# Designing an antibody against a DUF1653 domain-containing protein

The target is a bacterial DUF1653 domain-containing protein.

Target sequence: MKVKKGIYKHFKGHTYKVIGIGRHSESLEEFVVYINTEDENDIWLRPEKMFLENVTKDGETFPRFQFIKED

Starting antibody Fv, numbered sequentially along each chain: VH: EVKLVESGPELKKPGETVKISCKASGFYSTNSHMNWVKQAPGKGLKWMGWINTKTGEPTYADDFKGRFAFSLETSASTAYLQINNLKNEDTATYFCARDRENDDPLEYWGQGTTLTVSS VL: DIVMTQAPATLSVTPGDRVSLSCRASQSVSSYLYWYQQKSHESPRLLLKYASTLMSGIPSRFSGSGSGSDFTLTINSVEPEDVGMYYCQNDYGVPATFGGGTKLEIK

Every structure and binding outcome here is a computer prediction, not a measurement.

## Mutant 1

Q: What do VH Asp103→Trp, VH Asp104→Gln and VL Ser30→Pro do to the starting design?

A: The modelled interface deteriorates sharply. In the baseline, VH Asp103 hydrogen-bonds to target His10 and forms a salt bridge with Arg64, VH Asp104 is peripheral, and VL Ser30 hydrogen-bonds to target Glu53. The mutant cannot be placed reliably, so its contacts are unknown, but removing two acids near target arginines is a plausible cost.

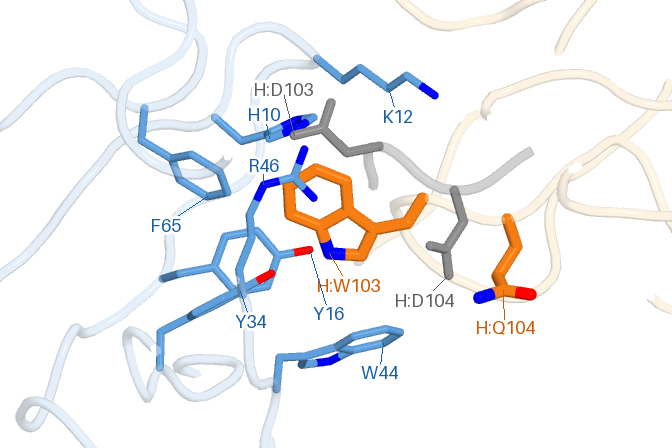
VH Asp103→Trp and Asp104→Gln near target His10, Trp44 and Arg46, with old side chains gray, new ones orange and target residues blue. Throughout, dashed lines are the polar contacts of just the one model drawn; the text goes by what most predictions agree on, which may be fewer bonds.

## Mutant 2

Q: How about VH Asp103→Met, VL Tyr50→Phe and VL Asp91→Ile?

A: The modelled interface deteriorates badly, and its geometry is uncertain. Baseline VL Asp91 pairs with target Lys12 and Arg64, while VL Tyr50 hydrogen-bonds to target Arg46. All three replacements are nonpolar, probably leaving this basic patch short of partners.

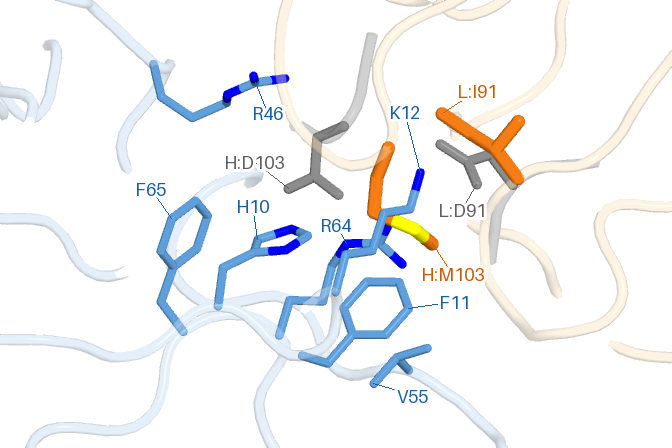
VH Asp103→Met and VL Asp91→Ile, overlaid on the baseline pose, near target Lys12, Arg46 and Arg64.

## Mutant 3

Q: What happens with VH Asp103→Trp and VL Tyr32→Asp?

A: A large deterioration of the modelled interface follows, with no dependable pose. VL Tyr32 had rested against target Met50, Glu53 and Arg64, a surface aspartate is too short to cover. Replacing VH Asp103 is common to all three mutants so far, suggesting its charge matters, although it never changes alone.

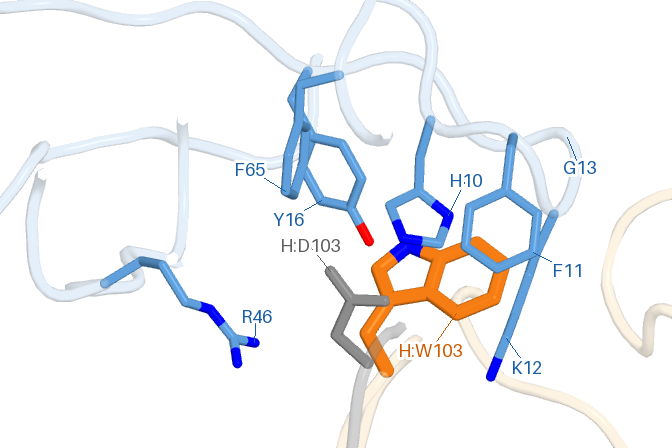
VH Asp103→Trp, overlaid on the baseline pose, near target His10, Lys12 and Arg46.

## Mutant 4

Q: What comes of VH Asn31→Tyr, VH Asn102→Leu and VL Val94→Gln?

A: The modelled interface deteriorates. Both baseline asparagines hydrogen-bond to target Tyr16 and touch His14, while VL Val94 lies against target Phe11 and Lys57. Larger side chains may fit these sites poorly, but the mutant's placement is too uncertain to tell.

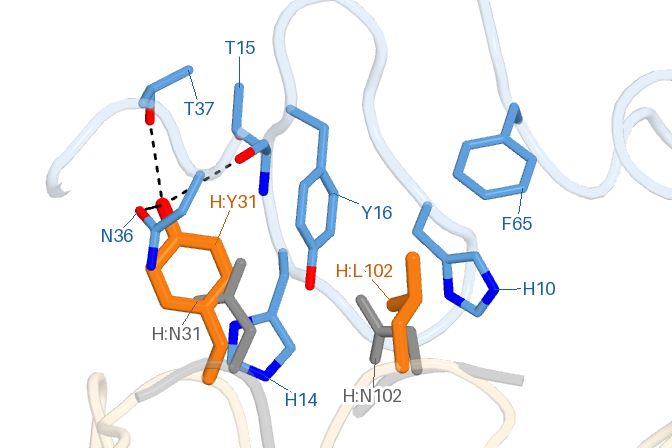
VH Asn31→Tyr and Asn102→Leu near target His10, His14 and Tyr16.

## Mutant 5

Q: Do VH Ser29→Thr, VL Ser30→Gly and VL Tyr92→Ile change anything?

A: The modelled interface holds about steady, and the baseline stays. The serines' hydrogen bonds to target Asp42 and Glu53 disappear, suggesting they contribute little. VL Ile92 loses contact with target Asn54 and Arg64 but keeps a backbone bond to Thr56, which needs no particular side chain.

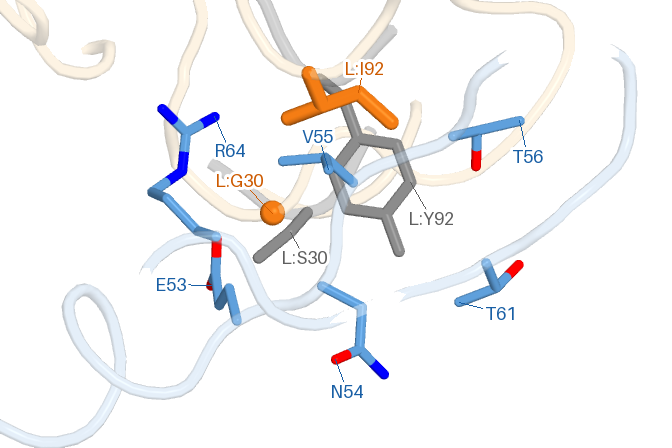
VL Tyr92→Ile and Ser30→Gly near target Glu53, Asn54 and Thr56.

## Mutant 6

Q: What is the effect of VH Glu101→His and VH Asn102→Pro?

A: The modelled interface improves greatly, making this the baseline. Both old side chains hydrogen-bonded to target Tyr16. VH His101 keeps the packing against target Tyr16 and Trp44 and adds Tyr34, with a hydrogen bond. VH Pro102 sits against target His10, Lys12, His14 and Tyr16, its backbone bonding to Lys12, and VH Asp103 gains a salt bridge to that lysine. Rings probably suit this aromatic patch, and proline may stiffen CDR-H3, though the two contributions cannot be separated.

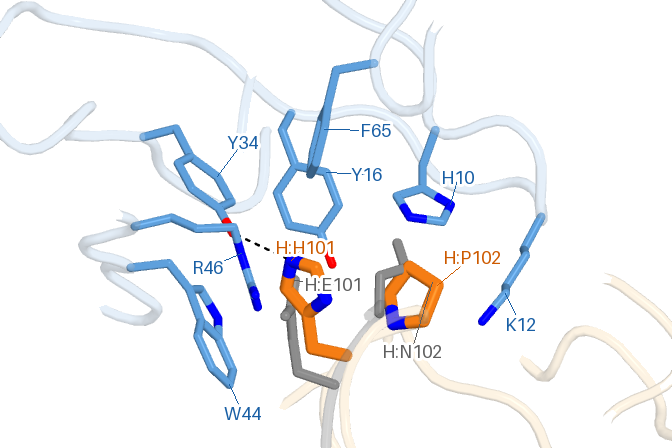
VH Glu101→His and Asn102→Pro near target His10, Tyr16, Tyr34 and Trp44.

## Mutant 7

Q: How does the baseline respond to VH Asn52→Leu, VH Lys54→Tyr and VH Pro102→Leu?

A: Its modelled interface deteriorates steeply. VH Leu52 gains packing against target Gly13 and His14, and VH Leu102 reaches target Tyr34 and Phe65, but VH Tyr54 cannot keep lysine's salt bridge to target Glu38. The extra nonpolar contact may not repay the lost charge pair and proline's rigidity.

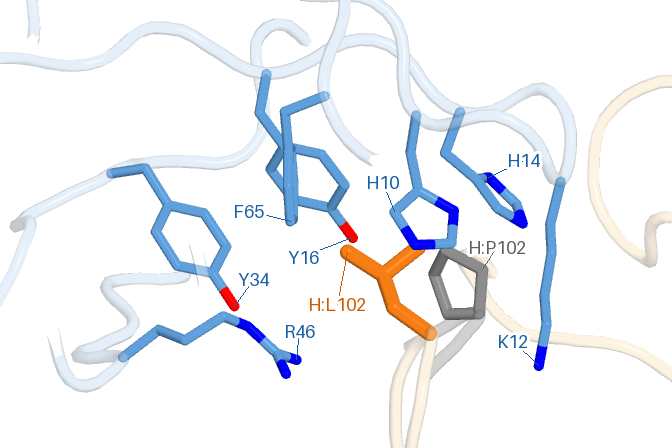
VH Pro102→Leu near target His10, Tyr16, Tyr34 and Phe65.

## Mutant 8

Q: Where do VH Pro102→Ile and VL Tyr32→Asp lead?

A: To a severe deterioration of the modelled interface. VH Ile102 loses target His14, and its backbone bond moves from Lys12 to Arg46. VL Asp32 forms a salt bridge with target Arg64 but gives up packing against Met50 and sits near Glu53, where like charges probably repel.

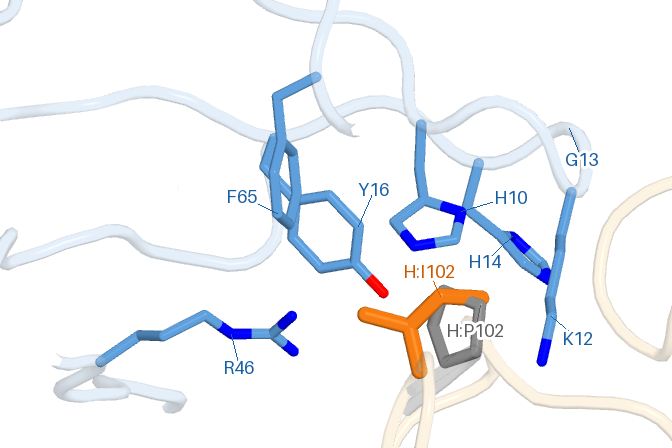
VH Pro102→Ile near target Lys12, His14 and Arg46.

## Mutant 9

Q: What follows from VH Asn31→Leu, VH Lys54→Ser and VL Val94→Arg?

A: The modelled interface deteriorates substantially. VH Leu31 loses asparagine's hydrogen bonds to target His14 and the Thr15 backbone. VH Ser54 drops the salt bridge to target Glu38, and VL Arg94 loses valine's packing against target Lys12. Each could contribute.

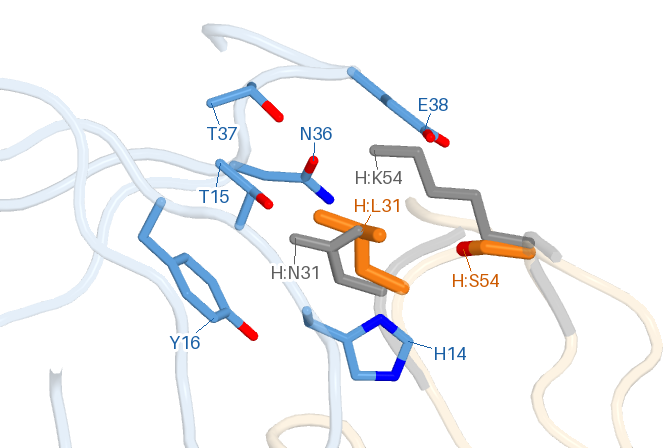
VH Asn31→Leu and Lys54→Ser near target His14, Thr15 and Glu38.

## Mutant 10

Q: And VL Ser30→Thr with VL Tyr92→Ser?

A: Here the modelled interface deteriorates. VL Thr30 lacks the hydrogen bond to target Glu53, though mutant 5 tolerated that loss. The likelier cost is VL Ser92, which only grazes target Val55, Thr56 and Arg64, where tyrosine packed against the first and bonded to the other two.

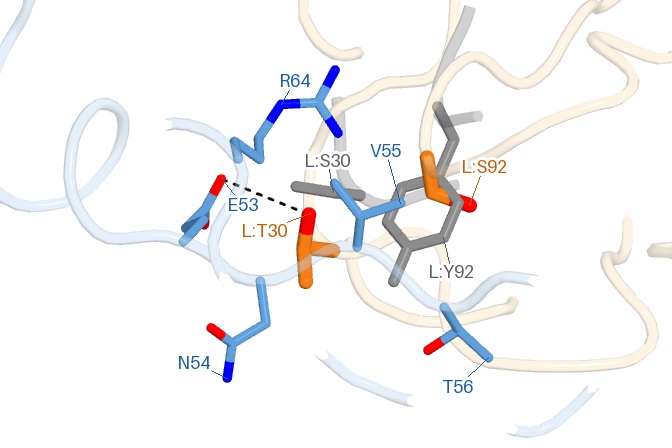
VL Tyr92→Ser and Ser30→Thr near target Glu53, Val55 and Thr56.

## Mutant 11

Q: How do VH Thr30→Ser and VL Tyr92→Leu fare?

A: The modelled interface deteriorates, even though VH Ser30 gains a hydrogen bond to target Asn36. VL Leu92 trades tyrosine's contacts for a backbone bond to target Lys57. Since isoleucine was tolerated in mutant 5, any preference for tyrosine may depend on the surrounding design.

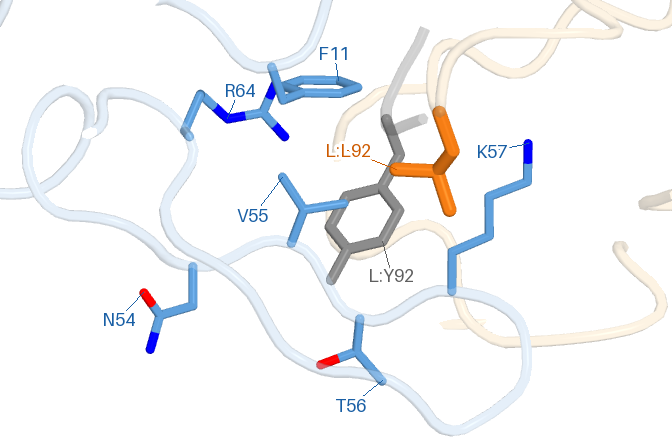
VL Tyr92→Leu near target Val55, Thr56 and Lys57.

## Mutant 12

Q: What results from VH His101→Gly, VH Pro102→Arg and VL Asp91→Glu?

A: Deterioration of the modelled interface. VH Gly101 vacates the aromatic patch, and VH Arg102 takes over target Tyr16, Tyr34 and Trp44 but brings its charge close to Arg46. VL Glu91 keeps the salt bridge to target Lys12, so repulsion and a looser CDR-H3 seem likelier causes.

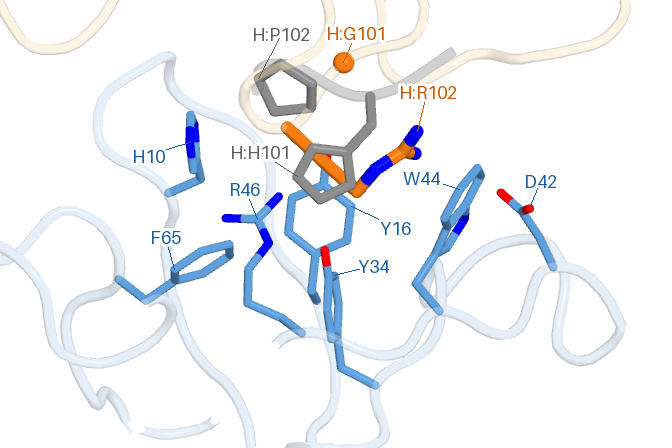
VH His101→Gly and Pro102→Arg near target Tyr16, Tyr34, Trp44 and Arg46.

## Mutant 13

Q: What about VH Asn31→Leu with VH His33→Leu?

A: With this pair, the modelled interface deteriorates. VH Leu31 retains only target Asn36, losing His14, Thr15 and Tyr16. VH Leu33 still touches target Lys12 but lacks histidine's hydrogen bond to its backbone. This stretch appears to prefer polar partners.

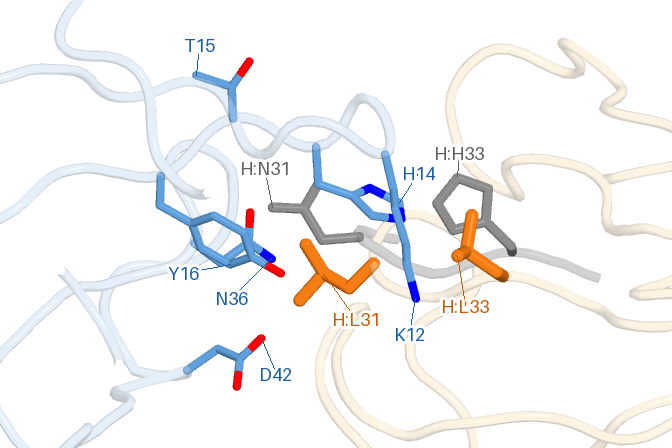
VH Asn31→Leu and His33→Leu near target Lys12, His14 and Asn36.

## Mutant 14

Q: What do VH Tyr28→Thr, VL Tyr32→Trp and VL Gly93→Ala bring?

A: The modelled interface improves, and all three mutations enter the baseline. VL Trp32 keeps the packing against target Met50 and Arg64, extends it to Glu53, and hydrogen-bonds to Glu53 instead of Arg64. VH Asp104 also gains a salt bridge to target Arg46. The other two new residues only brush the target, so the broader ring is a plausible but unproven cause.

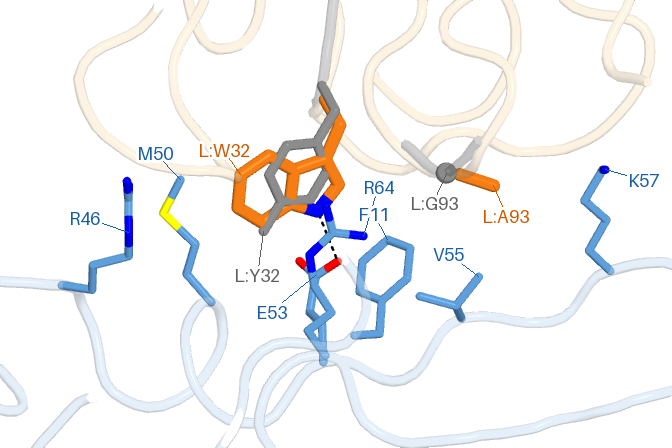
VL Tyr32→Trp and Gly93→Ala near target Met50, Glu53, Val55 and Arg64.

## Mutant 15

Q: How do VH His33→Asp and VH Leu106→Met play out?

A: They improve the modelled interface and are carried forward. VH Asp33 still touches target Lys12 and swaps a hydrogen bond to its backbone for one to His14. A small acid may suit these neighbours, although VL Asp91 loses its salt bridge to target Lys12. VH position 106 makes no lasting contact either way, so its role is unexplained.

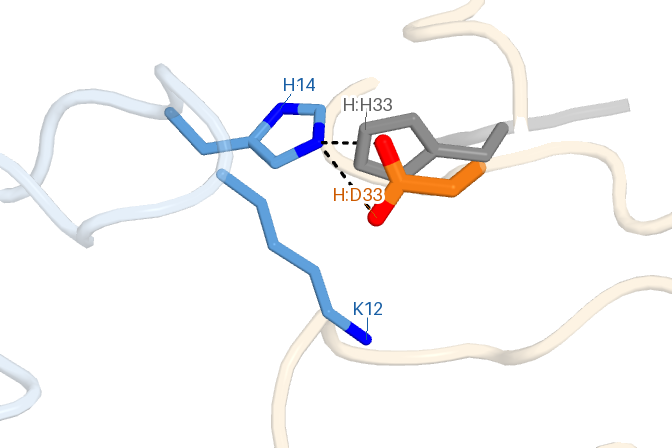
VH His33→Asp beside target Lys12 and His14.

## Mutant 16

Q: What happens with VH Ser29→Glu and VH Ser32→Phe?

A: The modelled interface is essentially unchanged, so the baseline stands. VH Glu29 loses the hydrogen bond to target Asp42, which again looks dispensable. VH Phe32 keeps serine's bond to target His14, presumably because it comes from the backbone.

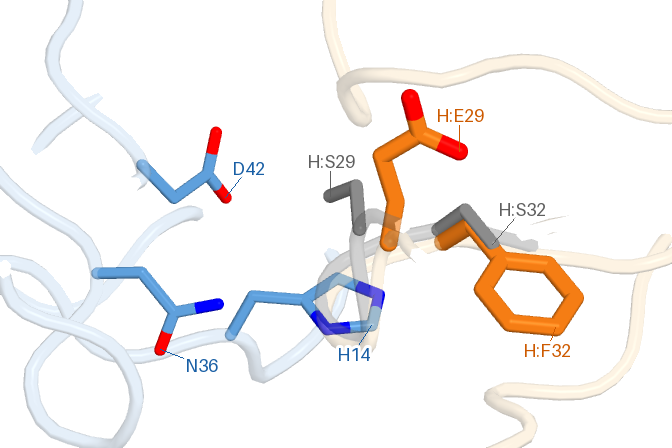
VH Ser29→Glu and Ser32→Phe near target His14, Asn36 and Asp42.

## What the predictions favor

The best design is mutant 15, whose modelled interface is confidently placed and greatly improved over the start. It carries VH Tyr28→Thr, His33→Asp, Glu101→His, Asn102→Pro and Leu106→Met, plus VL Tyr32→Trp and Gly93→Ala.

Final sequence: VH: EVKLVESGPELKKPGETVKISCKASGFTSTNSDMNWVKQAPGKGLKWMGWINTKTGEPTYADDFKGRFAFSLETSASTAYLQINNLKNEDTATYFCARDRHPDDPMEYWGQGTTLTVSS VL: DIVMTQAPATLSVTPGDRVSLSCRASQSVSSWLYWYQQKSHESPRLLLKYASTLMSGIPSRFSGSGSGSDFTLTINSVEPEDVGMYYCQNDYAVPATFGGGTKLEIK

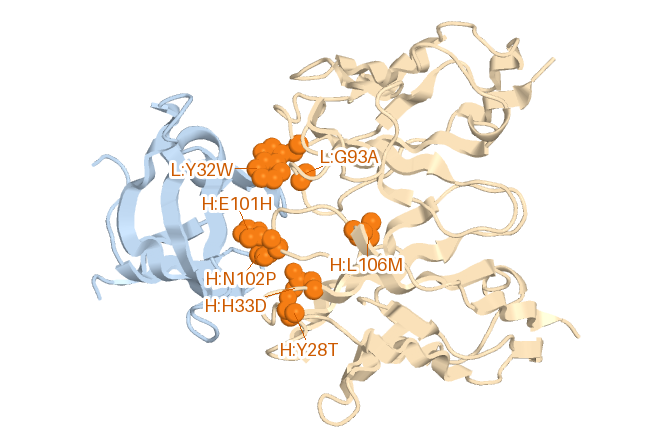
The final complex, with the target pale blue, the binder pale orange and side chains that differ from the start as orange spheres.

The predictions favor rings at VH 101 and 102, histidine and proline, against the target's aromatic patch of His10, His14, Tyr16, Tyr34 and Trp44. They also favor a large aromatic at VL 32, covering target Met50, Glu53 and Arg64.

Around these, they favor complementary charges: VH Asp103 and VL Asp91 for target Arg64, VH Asp104 for target Arg46, and VH Lys54 for target Glu38. Small polar residues suit VH 31 and 33, near target His14, while VL Tyr92 and Val94 are worth keeping along target Thr56. VH 29 and 32 look tolerant.

They disfavor replacing those charged or polar residues with hydrophobic ones, giving up VH Pro102, and placing like charges beside target Glu53 or Arg46. Because every mutant combines mutations, each single-position preference remains an inference.